Biochemist: The target is the Bacteriophage T5 Orf172 DNA-binding domain-containing protein from Trichomonas vaginalis.

Its sequence: MISVAFHGTRAYLIDKSLIPIVLLWIDPVVGYNFITYGSFDTERCSEGLLYIVQKPKDFNTKRYKIGRTYNITQRYDSTVNRVKVVFVNDMRAAETELLEVFEKMYGAPTKGKETFEVDEIDSAIKLFDEVAEKYM

The starting nanobody, numbered sequentially along its chain: EVQLVESGGGQVETGGSLRLSCQASGSISDITIMAWFRQRPGKEREFVATIFIKDGSTTYGSSVKGRFTISRDNAKSTVYLQMNSLKPEDTAVYYCYAFLKRSTSWGQGTQVTVSS

Predicted starting complex, target first:
Amino acid sequence: MISVAFHGTRAYLIDKSLIPIVLLWIDPVVGYNFITYGSFDTERCSEGLLYIVQKPKDFNTKRYKIGRTYNITQRYDSTVNRVKVVFVNDMRAAETELLEVFEKMYGAPTKGKETFEVDEIDSAIKLFDEVAEKYM
Amino acid sequence: EVQLVESGGGQVETGGSLRLSCQASGSISDITIMAWFRQRPGKEREFVATIFIKDGSTTYGSSVKGRFTISRDNAKSTVYLQMNSLKPEDTAVYYCYAFLKRSTSWGQGTQVTVSS
């Protein structure tokens, strides 16, 4: 039994199995993180998606964009070619290494920091996969 | 940790051939990609060739495609760069590079000089 106090509410004794439900009611963000990650820490998980995409303005060119996102469909609409998308357990670290390796192989990125001139996209996909595999 | 040692550099006439070797030692089972880079005088280090250990596939920089061939021996500890039809602009220090699960590694470099 754990006592729980609500803002403006009296403390009650409740069964420990109800704590996640009560937390969602008090503060949905805190409750969601406890249920999902087993922690009251509301900092987002490092997990996410690593990607290669090509925007419509770059179709029929050698320009491709790499990056990370929590949600690829929210980040890019259906007009964007999603060349490769994978789940990784540390997307910030994965993106950092991916950018470093791509710069070594393809040279400095173009305007912005994430677009590269890629001679052979099939080899870039393999390189992407080798980097991403380190974070799976 | 992996150590990479290049060899086979030297001087050669235009149109000639050289074969570079890169011997890897240490935790070589962790290597997933081997590559060659070069640094021409006054230029940044640039990509030359890659071999993917998993499937043996290769890629090349546009300036060397058709002239250079990257390969690996059966023991998987040595990677080669066969350089044919050499030109003066191929004069550079050639570096071996390894991509591993936990790190990357560079060799010390070997000089290739192509004379007119």
């Amino acid at each position: 039994m754990i006592s729980v106090a609500f803002h403006g509410t009296r403390a009650y004794l409740i069964d420990k199995s109800l704590i996640p439900i009560v937390l969602l009611w008090i503060d949905p963000v805190v409750g969601y993180n406890f249920i999902t990650y087993g922690s009251f820490d509301t900092e987002r998980c490092s997990e996410g998606l690593l990607y290669i995409v090509q925007k419509p303005k770059d179709f029929n060119t050698k320009r491709y964009k790499i990056g990370r996102t929590y949600n690829i469909t929210q980040r890019y609409d259906s007009t964007v070619n999603r060349v490769k998308v994978v789940f990784v357990n540390d997307m910030r670290a994965a993106e950092t290494e991916l950018l470093e390796v791509f710069e070594k192989m393809y040279g400095a990125p173009t305007k912005g920091k994430e677009t590269f001139e890629v001679d052979e996209i099939d080899s870039a996909i393999k390189l992407f996969d080798e980097v991403a595999e380190k974070y799976m | 940790e992996v150590q990479l040692v290049e060899s086979g550099g030297g001087q050669v006439e235009t149109g000639g051939s050289l074969r570079l070797s890169c011997q890897a030692s240490g935790s070589i089972s962790d290597i997933t990609i081997m590559a060659w880079f070069r640094q021409r005088p006054g230029k940044e280090r640039e990509f030359v060739a890659t071999i993917f250990i998993k499937d043996g596939s290769t890629t090349y920089g546009s300036s060397v495609k058709g002239r250079f061939t990257i390969s690996r021996d059966n023991a998987k500890s040595t990677v080669y760069l066969q350089m044919n039809s050499l030109k003066p602009e191929d004069t550079a220090v050639y570096y071996c590079y390894a991509f591993l699960k936990r790190s990357t590694s560079w060799g010390q470099g070997t000089q290739v000089t192509v004379s007119s």

Structural biologist: Every structure and every effect on binding here is a computational prediction, not a measurement.

Biochemist: What happens with Lys54 to Tyr, in the binder's CDR2?

Structural biologist: Lys54 forms a salt bridge with target Glu133. With tyrosine, predicted binding is reduced, and the nanobody has no reliable placement on the target. A neutral ring cannot supply the charge pairing, which may be the cause.

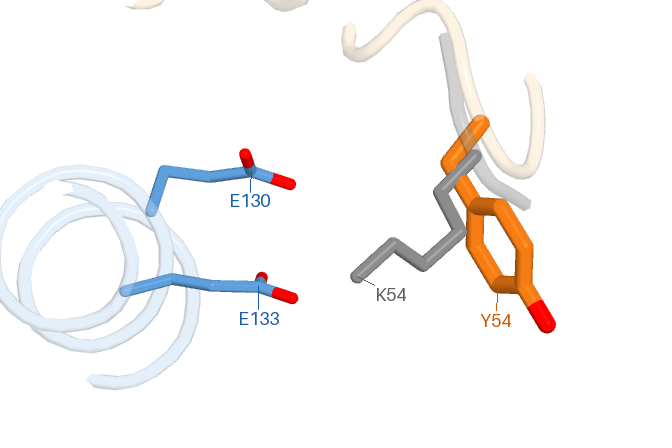
Binder Lys54 to Tyr near target Glu130 and Glu133, with the old side chain gray, the new one orange and target residues blue. The close-ups each come from a single predicted structure, whose polar contacts are dashed; the text goes by what most predictions agree on, which may be fewer bonds.

Biochemist: And Phe99 to Gly together with Arg102 to Gly, in CDR3?

Structural biologist: Phe99 rests against target Glu97, Glu130, Val131 and Lys134, while Arg102 only grazes Lys134. The pair is computed to be unfavorable, leaving the binding geometry uncertain. Losing the ring's packing or loosening the loop could be responsible, but this design cannot separate the replacements.

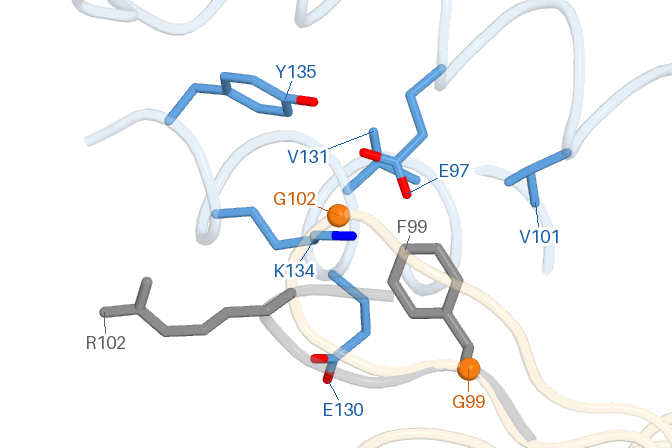
Binder Phe99 to Gly and Arg102 to Gly, overlaid on the earlier pose near target Glu97, Val101, Glu130, Val131 and Lys134.

Biochemist: How about Tyr97 to Met with Lys101 to Asp?

Structural biologist: Both are CDR3 residues with faint contacts, Tyr97 to target Lys104 and Met105, and Lys101 to target Lys134. Together the replacements are predicted to weaken binding. No dependable complex emerges, so I cannot say whether the lost ring or the reversed charge matters more.

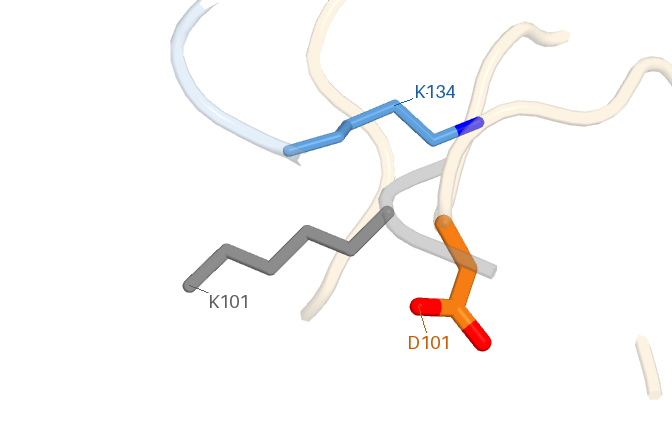
Binder Lys101 to Asp, overlaid on the earlier pose beside target Lys134.

Biochemist: What does Tyr97 to Leu do on its own?

Structural biologist: It removes the ring that skims target Lys104 and Met105. The predicted effect is negative, again without a well-defined docking. Leucine is hydrophobic too, so the position may need tyrosine's shape or hydroxyl, though such light contacts explain little.

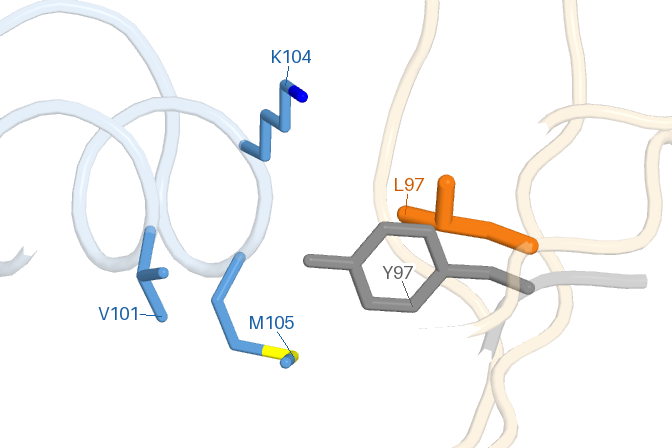
Binder Tyr97 to Leu near target Val101, Lys104 and Met105.

Biochemist: And Arg102 to Gly alone?

Structural biologist: Arg102 has just that glancing contact with target Lys134. The replacement is expected to reduce affinity, and the nanobody's placement becomes unclear. The contact hardly accounts for this; perhaps glycine makes this part of CDR3 too flexible.

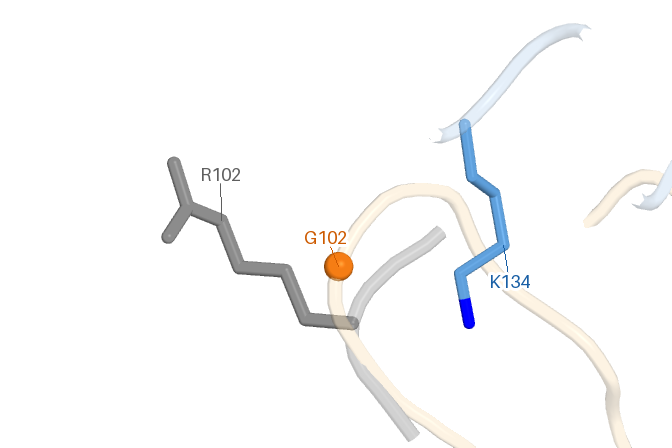
Binder Arg102 to Gly beside target Lys134.

Biochemist: What about Asp55 to Glu, in CDR2?

Structural biologist: Asp55 makes a salt bridge with target Lys126. Predicted binding is reduced, with no trustworthy arrangement of the partners. Since the charge is preserved, the extra methylene is the likely problem. The starting nanobody remains the current lead.

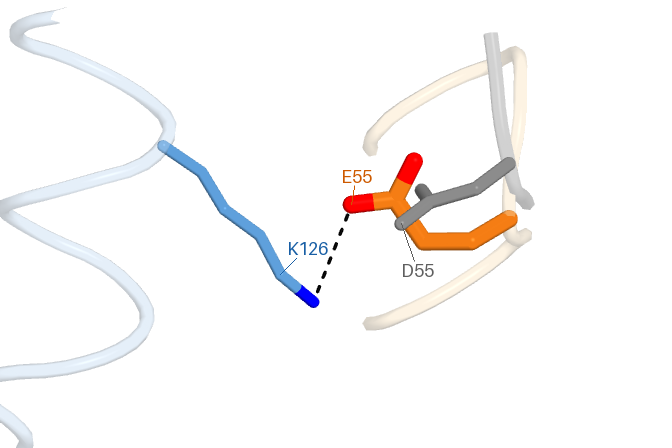
Binder Asp55 to Glu beside target Lys126.

Biochemist: How does Thr104 to Glu fare, in CDR3?

Structural biologist: Thr104 has no persistent contact with the target. This replacement is predicted to strengthen binding greatly, and the design becomes the current lead. Binder Glu104 forms a salt bridge with target Lys104, which happens to share its number. The longer, acidic side chain probably adds an anchor by reaching a charge that threonine leaves unpaired.

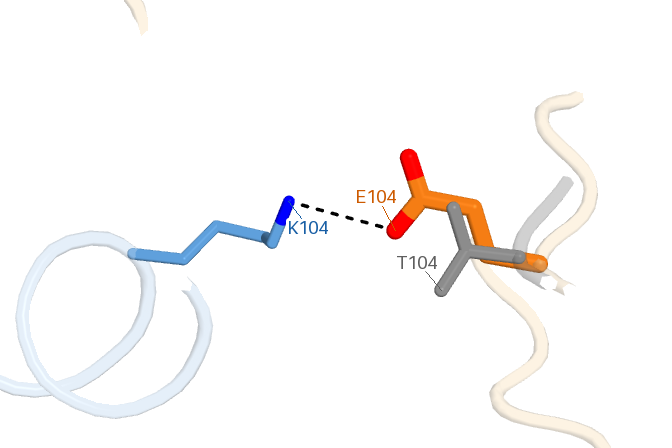
Binder Thr104 to Glu beside target Lys104.

Biochemist: With Glu104 carried forward, what does Tyr97 to His do?

Structural biologist: In the current lead, binder Tyr97 lies against target Lys104. Histidine is computed to be strongly unfavorable, and the complex loses its clear geometry. Its smaller, more polar ring may be a poor surface for the lysine's hydrocarbon stem.

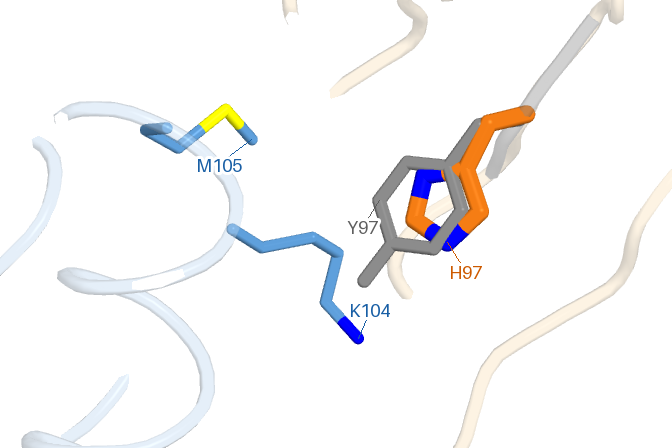
Binder Tyr97 to His, overlaid on the earlier pose near target Lys104 and Met105.

Biochemist: And Lys54 to Asn?

Structural biologist: Binder Lys54 now forms salt bridges with both Glu130 and Glu133 on the target. The predicted effect of asparagine is negative. It only brushes Glu130, and binder Phe52 loses its packing against target Ser123. A short, neutral amide seems unable to stand in for a long cation at this acidic patch.

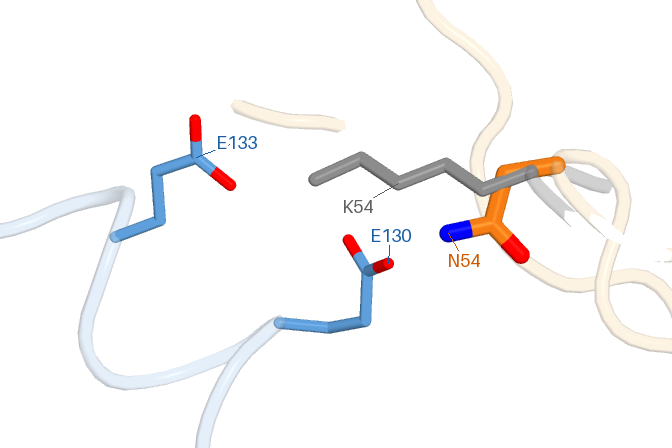
Binder Lys54 to Asn near target Glu130 and Glu133.

Biochemist: What about Lys54 to Tyr in this background?

Structural biologist: The lysine starts with those same bridges to target Glu130 and Glu133. Predicted binding is sharply reduced. Tyrosine makes only marginal contact with Glu130. Taken with asparagine, this suggests that the positive charge matters and that bulk is no substitute.

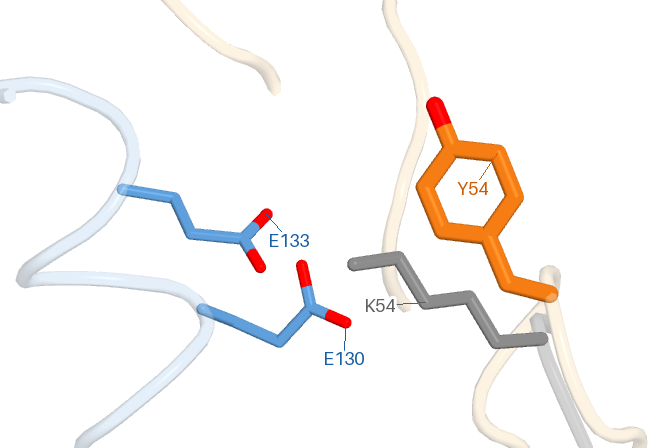
Binder Lys54 to Tyr near target Glu130 and Glu133.

Biochemist: And Asp55 to Glu, now that Glu104 is present?

Structural biologist: Asp55 still pairs with target Lys126. Lengthening it is again expected to reduce affinity. Glu55 keeps the bridge but brings its negative charge close to target Glu130. That glutamate gains packing from binder Phe52, while losing its bridge to binder Lys54 and its contact with binder Thr32. Phe52 also parts from target Ser123. Aspartate apparently reaches the lysine without disturbing the neighboring acid.

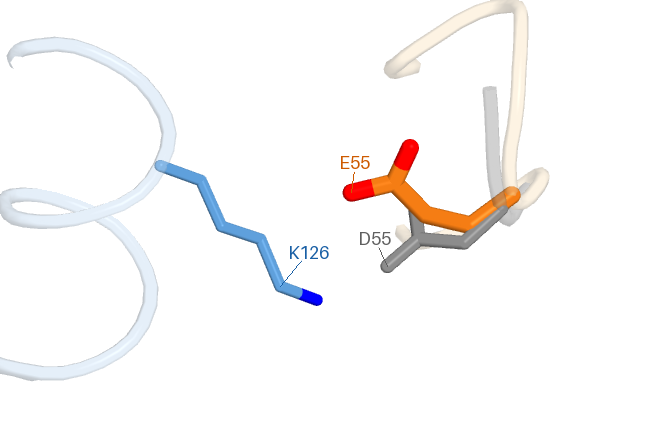
Binder Asp55 to Glu beside target Lys126.

Biochemist: What happens with Ser103 to Gly, in CDR3?

Structural biologist: Ser103 sits at the edge of contact with target Lys134. Predicted binding is improved, making this design the current lead. Glycine touches Lys134 just as lightly, while packing is lost between binder Thr32 and target Glu130, and between binder Phe52 and target Ser123. The contacts don't explain the gain. Glycine might allow a more comfortable backbone turn at this particular position.

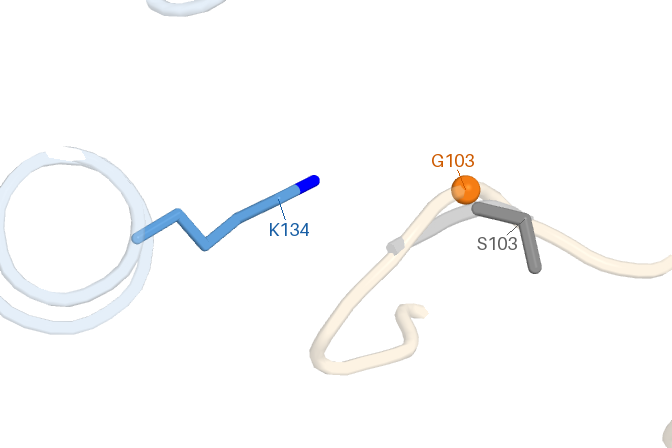
Binder Ser103 to Gly beside target Lys134.

Biochemist: Keeping Gly103, what about Ile33 to Leu with Tyr97 to Phe?

Structural biologist: Ile33, in CDR1, leans on target Glu130, and Tyr97 on target Lys104. The combination is computed to be unfavorable. Phe97 preserves its contact, but Leu33 leaves Glu130 and only skims target Met105 and Leu127. Binder Lys54 loses its bridge to Glu130, although binder Thr59 gains a hydrogen bond to target Ser123. The altered branching at position 33 may unsettle this region, but the missing hydroxyl at 97 could also contribute.

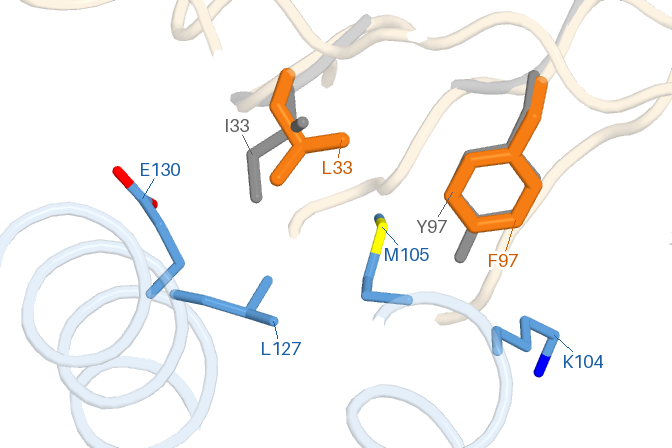
Binder Ile33 to Leu and Tyr97 to Phe near target Lys104, Met105, Leu127 and Glu130.

Biochemist: How does Phe99 to Trp fare?

Structural biologist: Phe99 nestles among the target's helical residues Glu97, Val101, Glu130, Val131 and Lys134. Tryptophan is predicted to weaken binding substantially. It keeps most of that packing and adds a hydrogen bond to Glu97, while binder Lys101 gains a backbone hydrogen bond with Lys134. However, the ring no longer meets target Val101, and binder Ile33 loses contact with Glu130. The larger indole probably cannot settle in without shifting its neighbors.

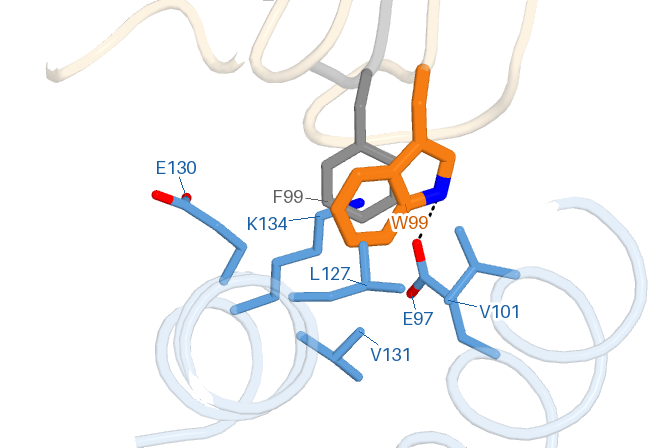
Binder Phe99 to Trp among target Glu97, Val101, Leu127, Glu130, Val131 and Lys134.

Biochemist: And Ile28 to Thr together with Phe99 to Tyr?

Structural biologist: Ile28, in CDR1, makes no lasting target contact, and Phe99 occupies the site I just described. This pair is expected to enhance affinity, and both replacements enter the current lead. Thr28 still has no steady partner. Tyr99 retains all of phenylalanine's packing, including target Val101, and adds hydrogen bonds to target Glu97 and Lys134. A similar ring with a polar tip plausibly explains the gain, though neither replacement is examined alone.

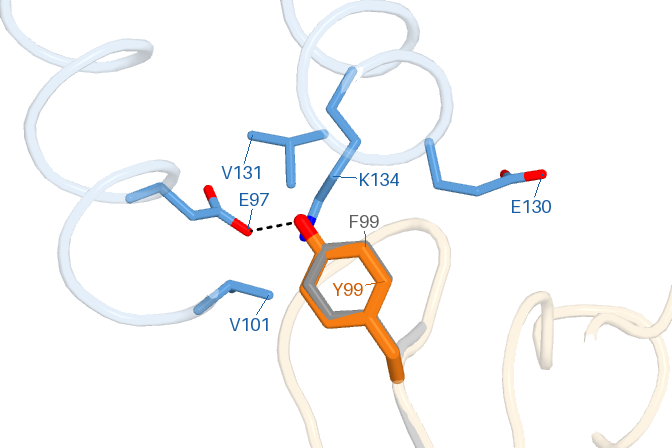
Binder Phe99 to Tyr among target Glu97, Val101, Glu130, Val131 and Lys134.

Biochemist: What about Lys54 to Tyr combined with Tyr99 to Met?

Structural biologist: Lys54 lies along target Glu130 and pairs with both it and Glu133, while Tyr99 has its packing and new hydrogen bonds. The predicted effect is negative. Tyr54 scarcely reaches Glu130. Met99 contacts target Val101, Val131 and Lys134, but loses the hydrogen bonds and the packing against Glu97 and Glu130. Both positions give up polar interactions, so either could contribute.

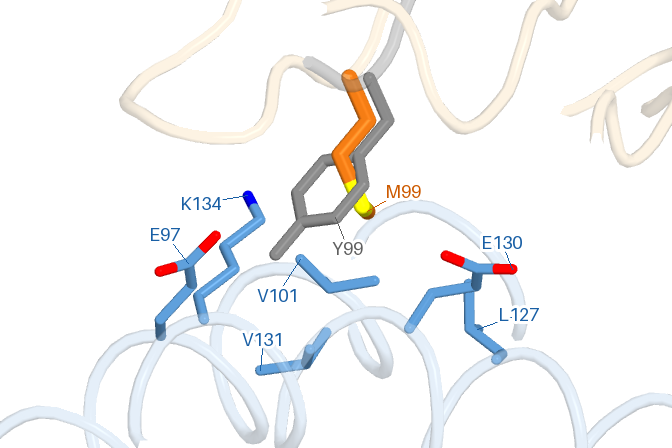
Binder Tyr99 to Met among target Glu97, Val101, Leu127, Glu130, Val131 and Lys134.

Biochemist: And Tyr99 to Leu?

Structural biologist: Tyr99 covers the target's Val101 and Val131 and their charged neighbors, hydrogen bonding to Glu97 and Lys134. With leucine, predicted binding is reduced. Only faint contacts with those residues remain, suggesting that a shorter, branched side chain neither fills the site nor satisfies its polar rim.

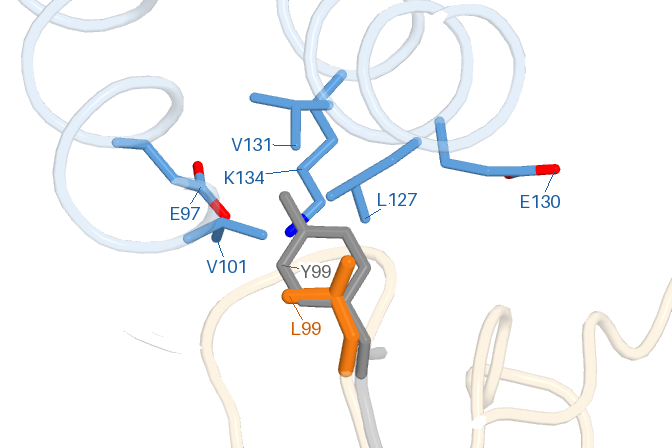
Binder Tyr99 to Leu among target Glu97, Val101, Leu127, Glu130, Val131 and Lys134.

Biochemist: Which design comes out best overall?

Structural biologist: The one carrying Ile28 to Thr, Phe99 to Tyr, Ser103 to Gly and Thr104 to Glu. Its predicted binding is greatly improved over the start, and its interface is modelled with confidence.

Its sequence: EVQLVESGGGQVETGGSLRLSCQASGSTSDITIMAWFRQRPGKEREFVATIFIKDGSTTYGSSVKGRFTISRDNAKSTVYLQMNSLKPEDTAVYYCYAYLKRGESWGQGTQVTVSS

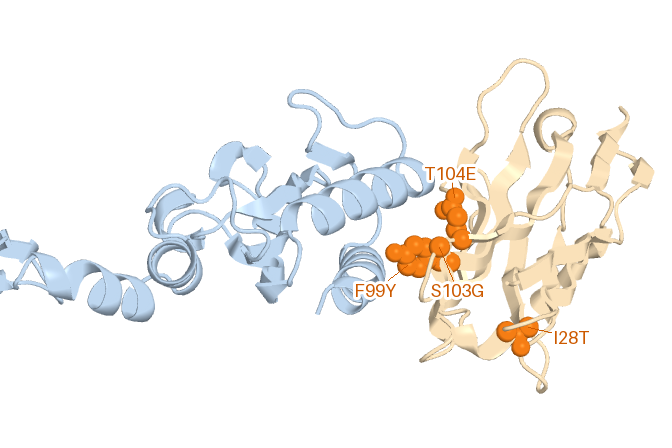
The whole final complex, with the target pale blue, the binder pale orange and side chains that differ from the start as orange spheres.

Biochemist: So what does this target want from a binder?

Structural biologist: The predictions favor matching the charges on its largely helical surface. Binder Glu104 pairs with target Lys104, binder Lys54 with target Glu130 and Glu133, and the binder's short Asp55 with target Lys126. They also favor tyrosine at binder position 99, packing against target Val101 and Val131 while hydrogen bonding to Glu97 and Lys134. Binder Tyr97 against target Lys104 and glycine at binder position 103 are preferred too, and Ile33 is probably worth keeping.

Other binder contacts are modelled but never varied. Framework Phe37, Phe47 and Trp106 cover the patch around target Lys104 and Met105. Phe52, Ser57 and Thr59 engage the stretch from target Ser123 to Leu127, and Lys65 pairs with target Glu120.

On the binder, the predictions argue against neutral residues at 54, a longer acid at 55, leucine or histidine at 97, tryptophan or leucine at 99, and glycine at 102. They favor added polar contacts where the surrounding packing and charge pairs stay intact.